# Antibody Fv mutations against a glyoxalase-family protein

The target was a glyoxalase/fosfomycin resistance/dioxygenase domain-containing protein from Pseudomonadota. The modelled site spanned helices, neighbouring strands and a few loop residues.

Target sequence: MRLNSYLVFNGNCKEAFTFYAEVFSGTITGSMTFGDMPKDGAGEEGCGNMDMEACKDKIMHICLDTGNDLLMGSDAMPGQYGKPQGLHVAIQVDSTEEAERLYTALSDGGEIIMPIGETFWANRFAMFSDRFGIPWMINYSRAM

Starting Fv: VH: EVTLKESGPALVKPTQTLTLTCTFSGFSIATNKLRAGWIRQPPGKALEWLANILWNDKKDYNPSLKNRLTISKDTSKNQVVLTMTNMDPVDTATYYCARTRYGAYAVWGQGTMVTVSS VL: DIQMTQSPSSLSASVGDRVTITCLASEDIQFLLAWYQQKPGKAPKLLIYAADTLKSGVPSRFSGSGSGTDYTLTISSLQPEDFATYYCQQSKTPPWTFGGGTKVEIK

Predicted complex (target, then binder):
Amino acid sequence: MRLNSYLVFNGNCKEAFTFYAEVFSGTITGSMTFGDMPKDGAGEEGCGNMDMEACKDKIMHICLDTGNDLLMGSDAMPGQYGKPQGLHVAIQVDSTEEAERLYTALSDGGEIIMPIGETFWANRFAMFSDRFGIPWMINYSRAM
Amino acid sequence: EVTLKESGPALVKPTQTLTLTCTFSGFSIATNKLRAGWIRQPPGKALEWLANILWNDKKDYNPSLKNRLTISKDTSKNQVVLTMTNMDPVDTATYYCARTRYGAYAVWGQGTMVTVSS
Amino acid sequence: DIQMTQSPSSLSASVGDRVTITCLASEDIQFLLAWYQQKPGKAPKLLIYAADTLKSGVPSRFSGSGSGTDYTLTISSLQPEDFATYYCQQSKTPPWTFGGGTKVEIK
């Protein structure tokens, strides 16, 4: 069994994952748009009430391999997007340098909940949402 | 603003080894996660990819040339270096270095023309 | 190696024309495609990355589209400064292969 984060976006999933691939030094291993979906006589119409031209280029599924983990995501159907709340994707790092680098890159244009700094449990810790609405946590834990 | 400048000999004899340097300005390759590469263009012909190097020293080479190419970085001089052995007249080209962002060569040097002839 | 087939190899157009250049990959490159502009005697200049994302400072008359193996660069209203050779390039799998180029000339 394996658990993976699945991120949902308001129409900008491709932009977000292009950015995450750069930031995490990862590789896009697969992608499919709503326009790439096979037609199925028994299946759904893909975009529902939306014009297919308006949604055909939106991401139905994308996968990013960061080396040790997979990050996945999609664009929400129009009118069905909800900003993520009550959850954070936690990034575990092994150095101050990596913690600061990720914070600087991901938090740019986002909303800071807790700016990066030292805490009693971590040499570096931060909580924020990025400019795509994804809530992150950066953690460089203390040694025992 | 990041700029790149290629330097090296304009003329090389067949069988000699070519060494080209790419000097970065406005960007410290010692302290940043560098992604860079080399591309060449024979006169009047298409662009040909040669090699990439990453900050963690991961390297990729054009497989048709891999036994002739070596890419490295010299962080003390803020340079990326390309070495190409056993030069031949068909290797006559303009050689470019470039910095990669988002899977593309976002910043290019001006290029340096290398002619291989007797 | 992934081959990139660019068409047409050259075209002539008038100022104000809509110009379309295509790039076909020999295998799925999953939007990992860039477009470059190169003027004579100059280095290439990045226009578009990730198939459709315009680099900062590039005029909005340039646009990219496509997925899978089929990609398109469009110039919505050709300007005098757009005379150049255009290259596509995939970055899915090394070697990072370029297309053969498309030379755009004034009619």
């Amino acid at each position: 069994m394996r658990l993976n984060s699945y991120l949902v976006f308001n129409g900008n999933c491709k932009e977000a994952f292009t950015f995450y691939a750069e930031v995490f030094s990862g590789t896009i291993t697969g992608s499919m748009t709503f326009g790439d979906m096979p037609k199925d006589g028994a299946g759904e119409e893909g975009c529902g009430n939306m014009d297919m031209e308006a949604c055909k280029d939106k991401i139905m599924h994308i996968c990013l391999d960061t080396g040790n983990d997979l990050l996945m995501g999609s664009d929400a159907m129009p009118g069905q997007y909800g900003k993520p709340q009550g959850l954070h994707v936690a990034i575990q790092v092994d150095s101050t340098e990596e913690a600061e680098r990720l914070y600087t890159a991901l938090s740019d244009g986002g909303e800071i909940i807790m700016p990066i700094g030292e805490t009693f449990w971590a040499n570096r810790f931060a909580m924020f949402s990025d400019r795509f609405g994804i809530p992150w946590m950066i953690n460089y834990s203390r040694a025992m | 603003e990041v700029t790149l400048k290629e330097s090296g000999p304009a003329l090389v004899k067949p069988t000699q080894t070519l060494t080209l340097t790419c000097t970065f300005s406005g960007f410290s390759i010692a302290t940043n996660k560098l992604r860079a590469g080399w591309i060449r263009q024979p006169p009047g012909k298409a662009l040909e990819w040669l090699a990439n190097i990453l900050w963690n020293d991961k390297k990729d080479y054009n497989p048709s040339l891999k036994n002739r190419l070596t890419i490295s970085k010299d962080t003390s001089k803020n340079q990326v270096v390309l070495t190409m052995t056993n030069m031949d007249p068909v290797d006559t080209a303009t050689y470019y270095c470039a910095r990669t962002r988002y899977g593309a060569y976002a910043v290019w040097g001006q290029g340096t023309m290398v002619t291989v002839s007797s | 190696d992934i081959q990139m087939t660019q068409s047409p190899s050259s075209l002539s157009a008038s100022v104000g024309d809509r110009v379309t250049i295509t790039c076909l990959a020999s295998e799925d490159i999953q939007f990992l495609l860039a477009w470059y502009q190169q003027k004579p005697g100059k280095a290439p200049k990045l226009l578009i990355y990730a198939a459709d994302t315009l680099k900062s400072g590039v005029p909005s008359r340039f646009s990219g589209s496509g997925s899978g193996t089929d990609y398109t660069l469009t110039i919505s209203s050709l300007q005098p400064e757009d005379f150049a050779t255009y290259y596509c390039q995939q970055s899915k799998t090394p070697p990072w292969t370029f297309g053969g180029g498309t030379k755009v000339e004034i009619k």

Every structure and change in binding described here was predicted, not measured. Binder residues carry H: or L: for the heavy or light chain, target residues have no prefix, and numbering is sequential along each chain. The parent sequence means the best design at that point.

## Design 1: H:Y102F and L:Y49Q

H:Y102 in CDR-H3 lost its hydroxyl, and framework residue L:Y49 became glutamine. The starting Fv could not be placed reliably on the target, so neither tyrosine had known contacts. The design was predicted to bind worse. Its placement was also uncertain, and neither mutation could be blamed alone.

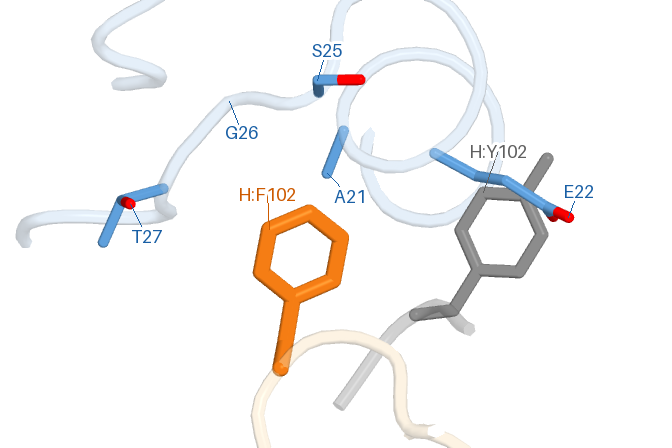
H:Y102F near target A21, E22 and S25, with the old binder laid onto the new pose (old side chain gray, new one orange, target residues blue). Throughout, dashed lines are the polar contacts of just the one model drawn; the text follows the consensus of the predictions, so the two can differ.

## Design 2: L:A50S

This mutation added a hydroxyl to a CDR-L2 alanine whose partners were unknown. Predicted affinity was lower than for the parent sequence, with no dependable structure to explain why.

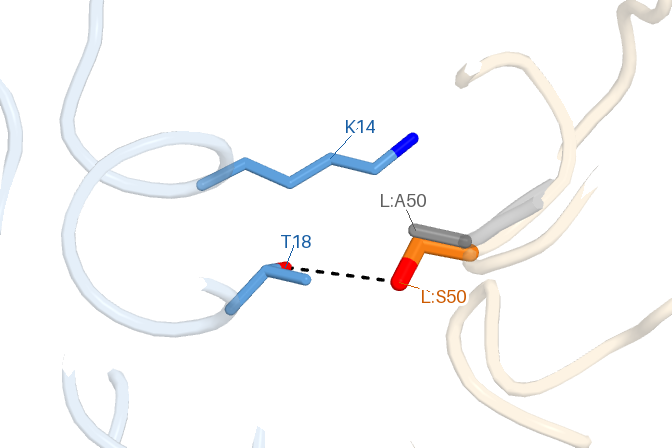
L:A50S beside target K14 and T18.

## Design 3: L:D52Q

A CDR-L2 aspartate, also without assignable contacts, became neutral glutamine. The design was predicted to bind worse. The negative charge may have been useful, but the binding mode remained unresolved.

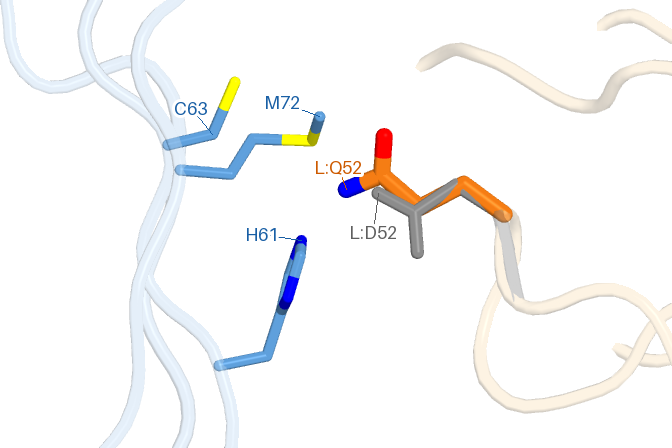
L:D52Q with target H61, C63 and M72, the old binder overlaid on the new pose.

## Design 4: H:K33L

Leucine replaced a CDR-H1 lysine that had no established partners. Predicted affinity was higher, and this became the parent sequence. The Fv now had a well-defined position, with H:L33 against target V23 and A105. Leucine probably suited these nonpolar side chains better than lysine, whose charge is costly to shield from water.

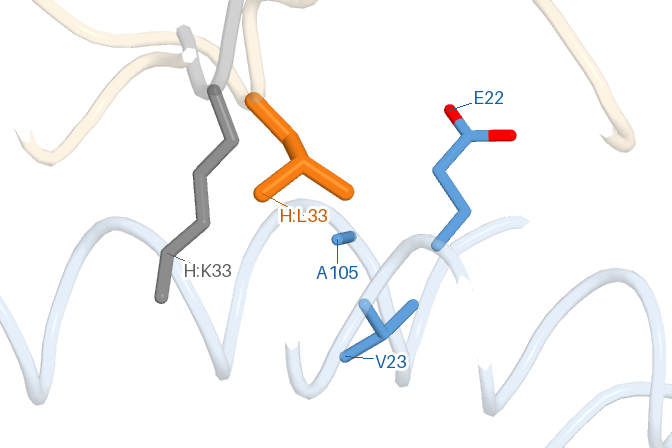
H:K33L with target E22, V23 and A105, the old binder overlaid on the new pose.

## Design 5: L:F31I

Isoleucine replaced a CDR-L1 phenylalanine that nestled among target K14, I28, S31 and I62. The design was predicted to bind far worse, and the complex could no longer be modelled reliably. Hydrophobicity alone was apparently insufficient: a smaller, branched side chain may not span the gap between helix and strands as a flat ring does.

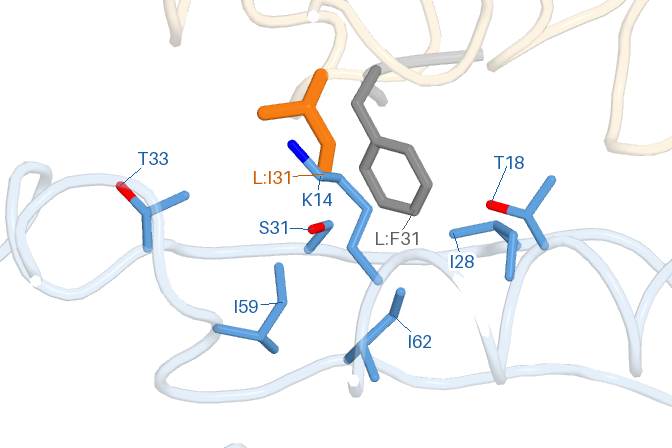
L:F31I among target K14, I28, S31 and I62.

## Design 6: L:Q30N

This mutation shortened a CDR-L1 glutamine that lay against target G30 and hydrogen-bonded to both the backbone and side chain of S31. Predicted affinity was about the same, so the parent sequence stayed. Asparagine only grazed I28 through S31. Meanwhile H:L54 met S25, and L:D52 no longer sat near the like-charged D57, which may have offset the lost bonds.

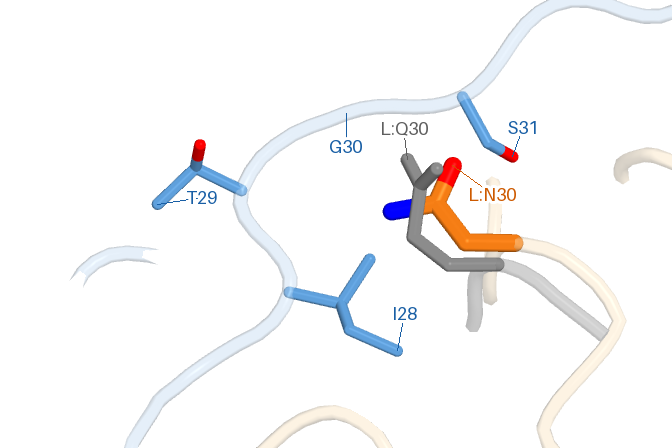
L:Q30N along target I28, T29, G30 and S31.

## Design 7: H:L33W and L:F31D

H:L33, which touched V23 and A105, became tryptophan, while L:F31, which touched K14, I28, S31 and I62, became aspartate. Predicted affinity was far lower, and no trustworthy pose emerged. Given design 5, losing the ring could have been enough, especially with a charge placed beside two isoleucines. The effect of the bulky tryptophan could not be separated.

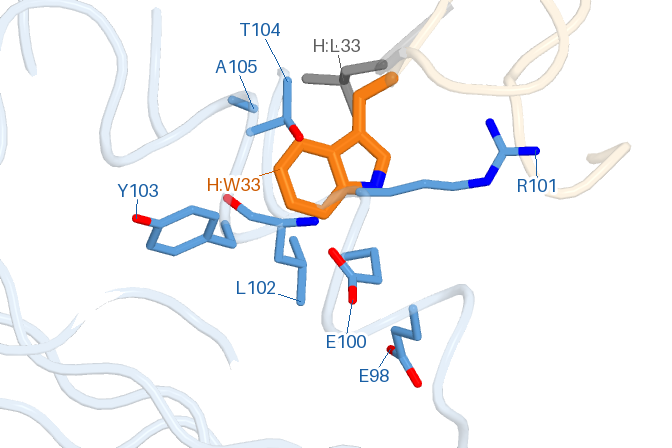
H:L33W near target R101, T104 and A105, the variant overlaid on the earlier design's pose.

## Design 8: L:T53I

A CDR-L2 threonine with no consistent target contact became isoleucine. The design was predicted to bind better and was carried forward. L:I53 rested against E15, plausibly using the nonpolar stem of that glutamate. Elsewhere, H:R101 formed a salt bridge with E22 and the close approach of L:D52 to D57 disappeared, so some of the benefit may have been indirect.

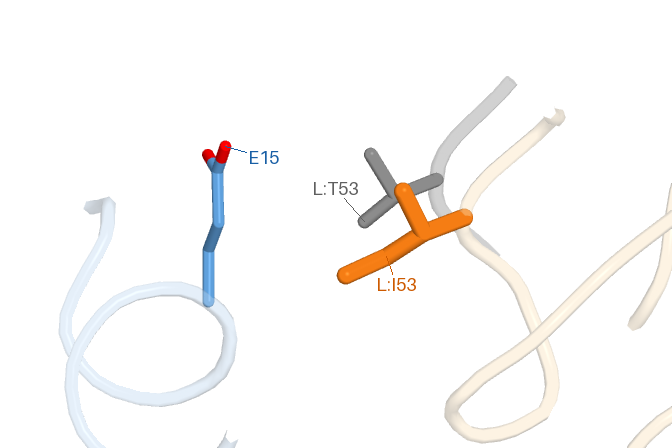
L:T53I beside target E15.

## Design 9: H:N32G and H:G103L

H:N32 in CDR-H1, whose backbone hydrogen-bonded to target R101, became glycine. H:G103 in CDR-H3, which had no lasting contact, became leucine. Predicted affinity was far higher, and both mutations entered the parent sequence.

H:G32 kept the backbone bond. H:L103 covered T18, A21 and E22 on one helix face and bonded to E22 through its backbone. New hydrogen bonds joined H:T100 to E22 and L:Y49 to E15, and H:Y102 settled against E15, although the H:R101 salt bridge was lost. Leucine filling empty space was the likeliest explanation, but neither mutation was tested alone.

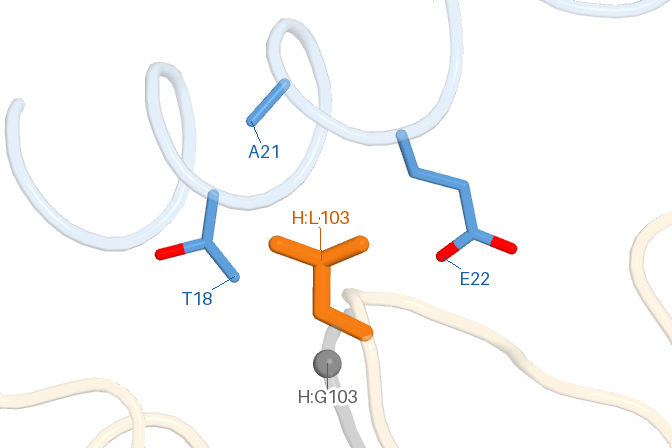
H:G103L against target T18, A21 and E22.

## Design 10: H:R101L

Leucine replaced a CDR-H3 arginine that sat close to another positive charge, target R131. Predicted binding was essentially unchanged, and the mutation was not kept. H:L101 only brushed E22. The apparent repulsion had probably cost little, or leucine gave up something of equal value.

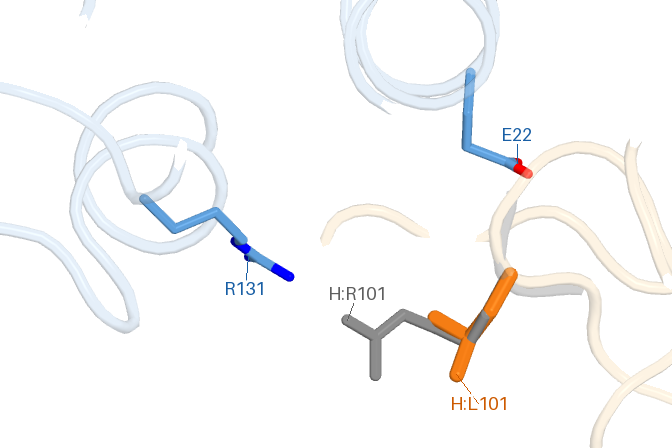
H:R101L with target E22 and R131.

## Design 11: H:G32N and L:K92H

H:G32, with its backbone bond to target R101, returned to asparagine. L:K92 in CDR-L3, which scarcely reached I28, became histidine. The design was predicted to bind better and became the parent sequence.

L:H92 hydrogen-bonded to the backbone of I28. H:N32 only skimmed target R101 and T104, while H:L33 gained a backbone bond to that arginine and left V23 and A105. H:L34 met E22, and H:W55 bonded to the V23 backbone. The gain could have come from the histidine, the rearranged heavy-chain contacts, or both.

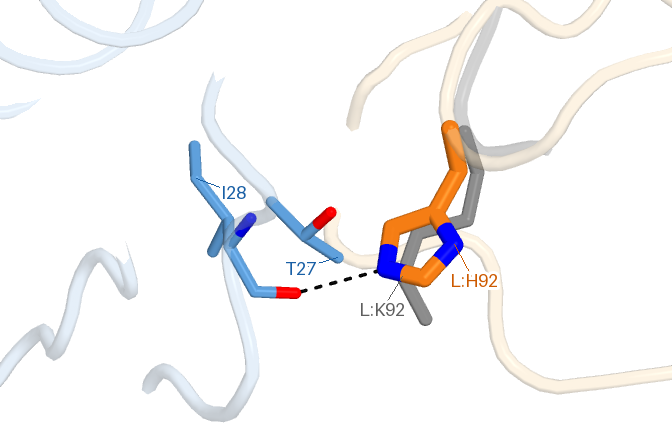
L:K92H beside target T27 and I28.

## Design 12: H:R35K

A CDR-H1 arginine in marginal contact with E22 became lysine. Predicted affinity hardly moved, and the parent sequence was retained. Lysine kept both the charge and the faint contact, suggesting that the arginine's particular shape mattered little.

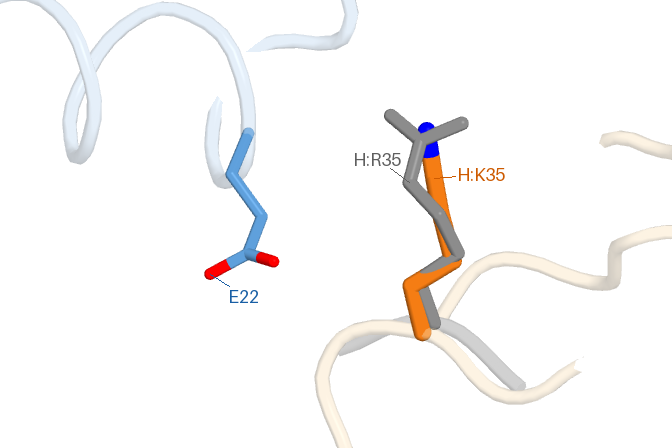
H:R35K near target E22.

## Design 13: L:H92F

Phenylalanine replaced the histidine that bonded to the I28 backbone. The design was predicted to bind about as well and was not adopted. L:F92 made only glancing contact with T27 and I28, and packing was lost between H:L54 and S25 and between L:L32 and T18. The contacts did not explain this tolerance, but the histidine's bond appeared dispensable.

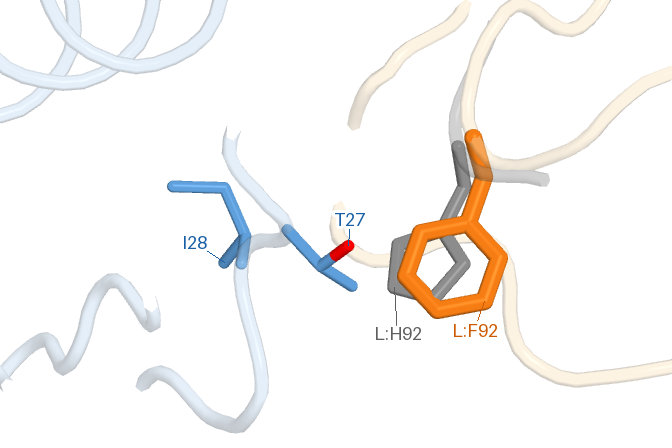
L:H92F beside target T27 and I28.

## Design 14: H:T100R

The CDR-H3 threonine that hydrogen-bonded to E22 became arginine. Predicted affinity was far lower. Despite its opposite charge, H:R100 hardly engaged E22. H:T31 and H:L33 lost their backbone bonds to target R101, and H:L34 left E22. New contacts from H:R35 to S25, H:Y102 to T18 and L:A50 to K14 did not compensate. Arginine was probably too long for the space and disturbed CDR-H1.

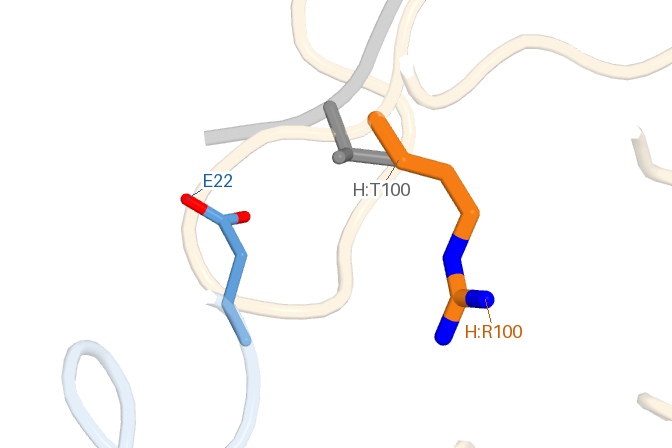
H:T100R near target E22.

## Design 15: H:I29R and L:D52P

H:I29 in CDR-H1, which lightly touched target R101, became arginine. L:D52, salt-bridged to K14 but again close to D57, became proline. The design was predicted to bind worse.

H:R29 found no stable partner, and L:P52 lay against K14 and D57 without a salt bridge. The same CDR-H1 contacts vanished as in design 14, although H:L33 met T104, H:R35 paired with E22 and H:W55 rested on V23. A cost for removing the aspartate would fit design 3, but either mutation could have been responsible.

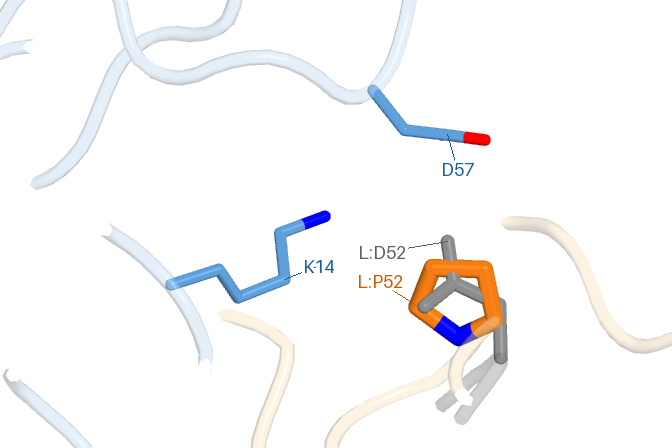
L:D52P with target K14 and D57.

## Design 16: H:L34Y

Tyrosine replaced the CDR-H1 leucine lying against E22. Predicted affinity was similar, so the parent sequence stood. H:Y34 only grazed target R101. Backbone bonds to that arginine shifted from H:T31 and H:L33 to H:I29 and H:N32, while H:L33 regained V23 and H:L54 left S25. The loop seemed to trade one set of contacts for a comparable one.

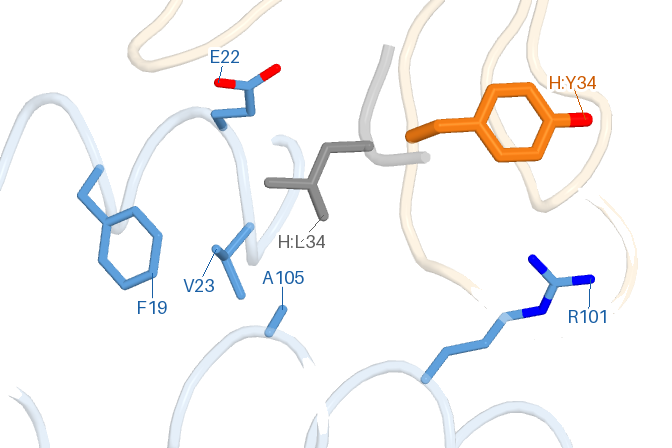
H:L34Y among target E22, V23, R101 and A105.

## The final sequence and what the target wanted

Design 11 was the best overall and was predicted to bind far better than the start, with a confidently modelled interface. It carried H:K33L, H:G103L, L:T53I and L:K92H.

Final Fv: VH: EVTLKESGPALVKPTQTLTLTCTFSGFSIATNLLRAGWIRQPPGKALEWLANILWNDKKDYNPSLKNRLTISKDTSKNQVVLTMTNMDPVDTATYYCARTRYLAYAVWGQGTMVTVSS VL: DIQMTQSPSSLSASVGDRVTITCLASEDIQFLLAWYQQKPGKAPKLLIYAADILKSGVPSRFSGSGSGTDYTLTISSLQPEDFATYYCQQSHTPPWTFGGGTKVEIK

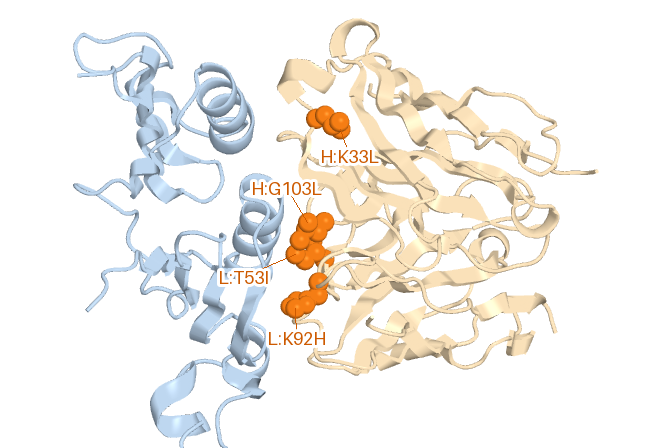
The final complex, with the target pale blue, the binder pale orange and the side chains that differ from the start as orange spheres.

Along the helix bearing E15, T18 and E22, the predictions favored nonpolar packing combined with neutral hydrogen-bond donors. That meant isoleucine at L:53, a compact threonine at H:100 and leucine at H:103, though the last was only introduced in a pair. The tyrosines H:Y102 and L:Y49 added hydrogen bonds to R131 and E15, respectively.

On the strand side, the predictions favored an aromatic ring at L:31 against I28 and I62, with an aspartate at L:52 to pair with nearby K14. Around target R101, the modelled interface used the CDR-H1 backbone and the H:W55 ring, and leucine was preferred to lysine at H:33.

The single substitutions tried at L:30, L:92, H:34, H:35 and H:101 made little difference. The predictions argued most strongly against removing the L:F31 ring or putting arginine at H:100, and also against serine at L:50 or losing the charge at L:52.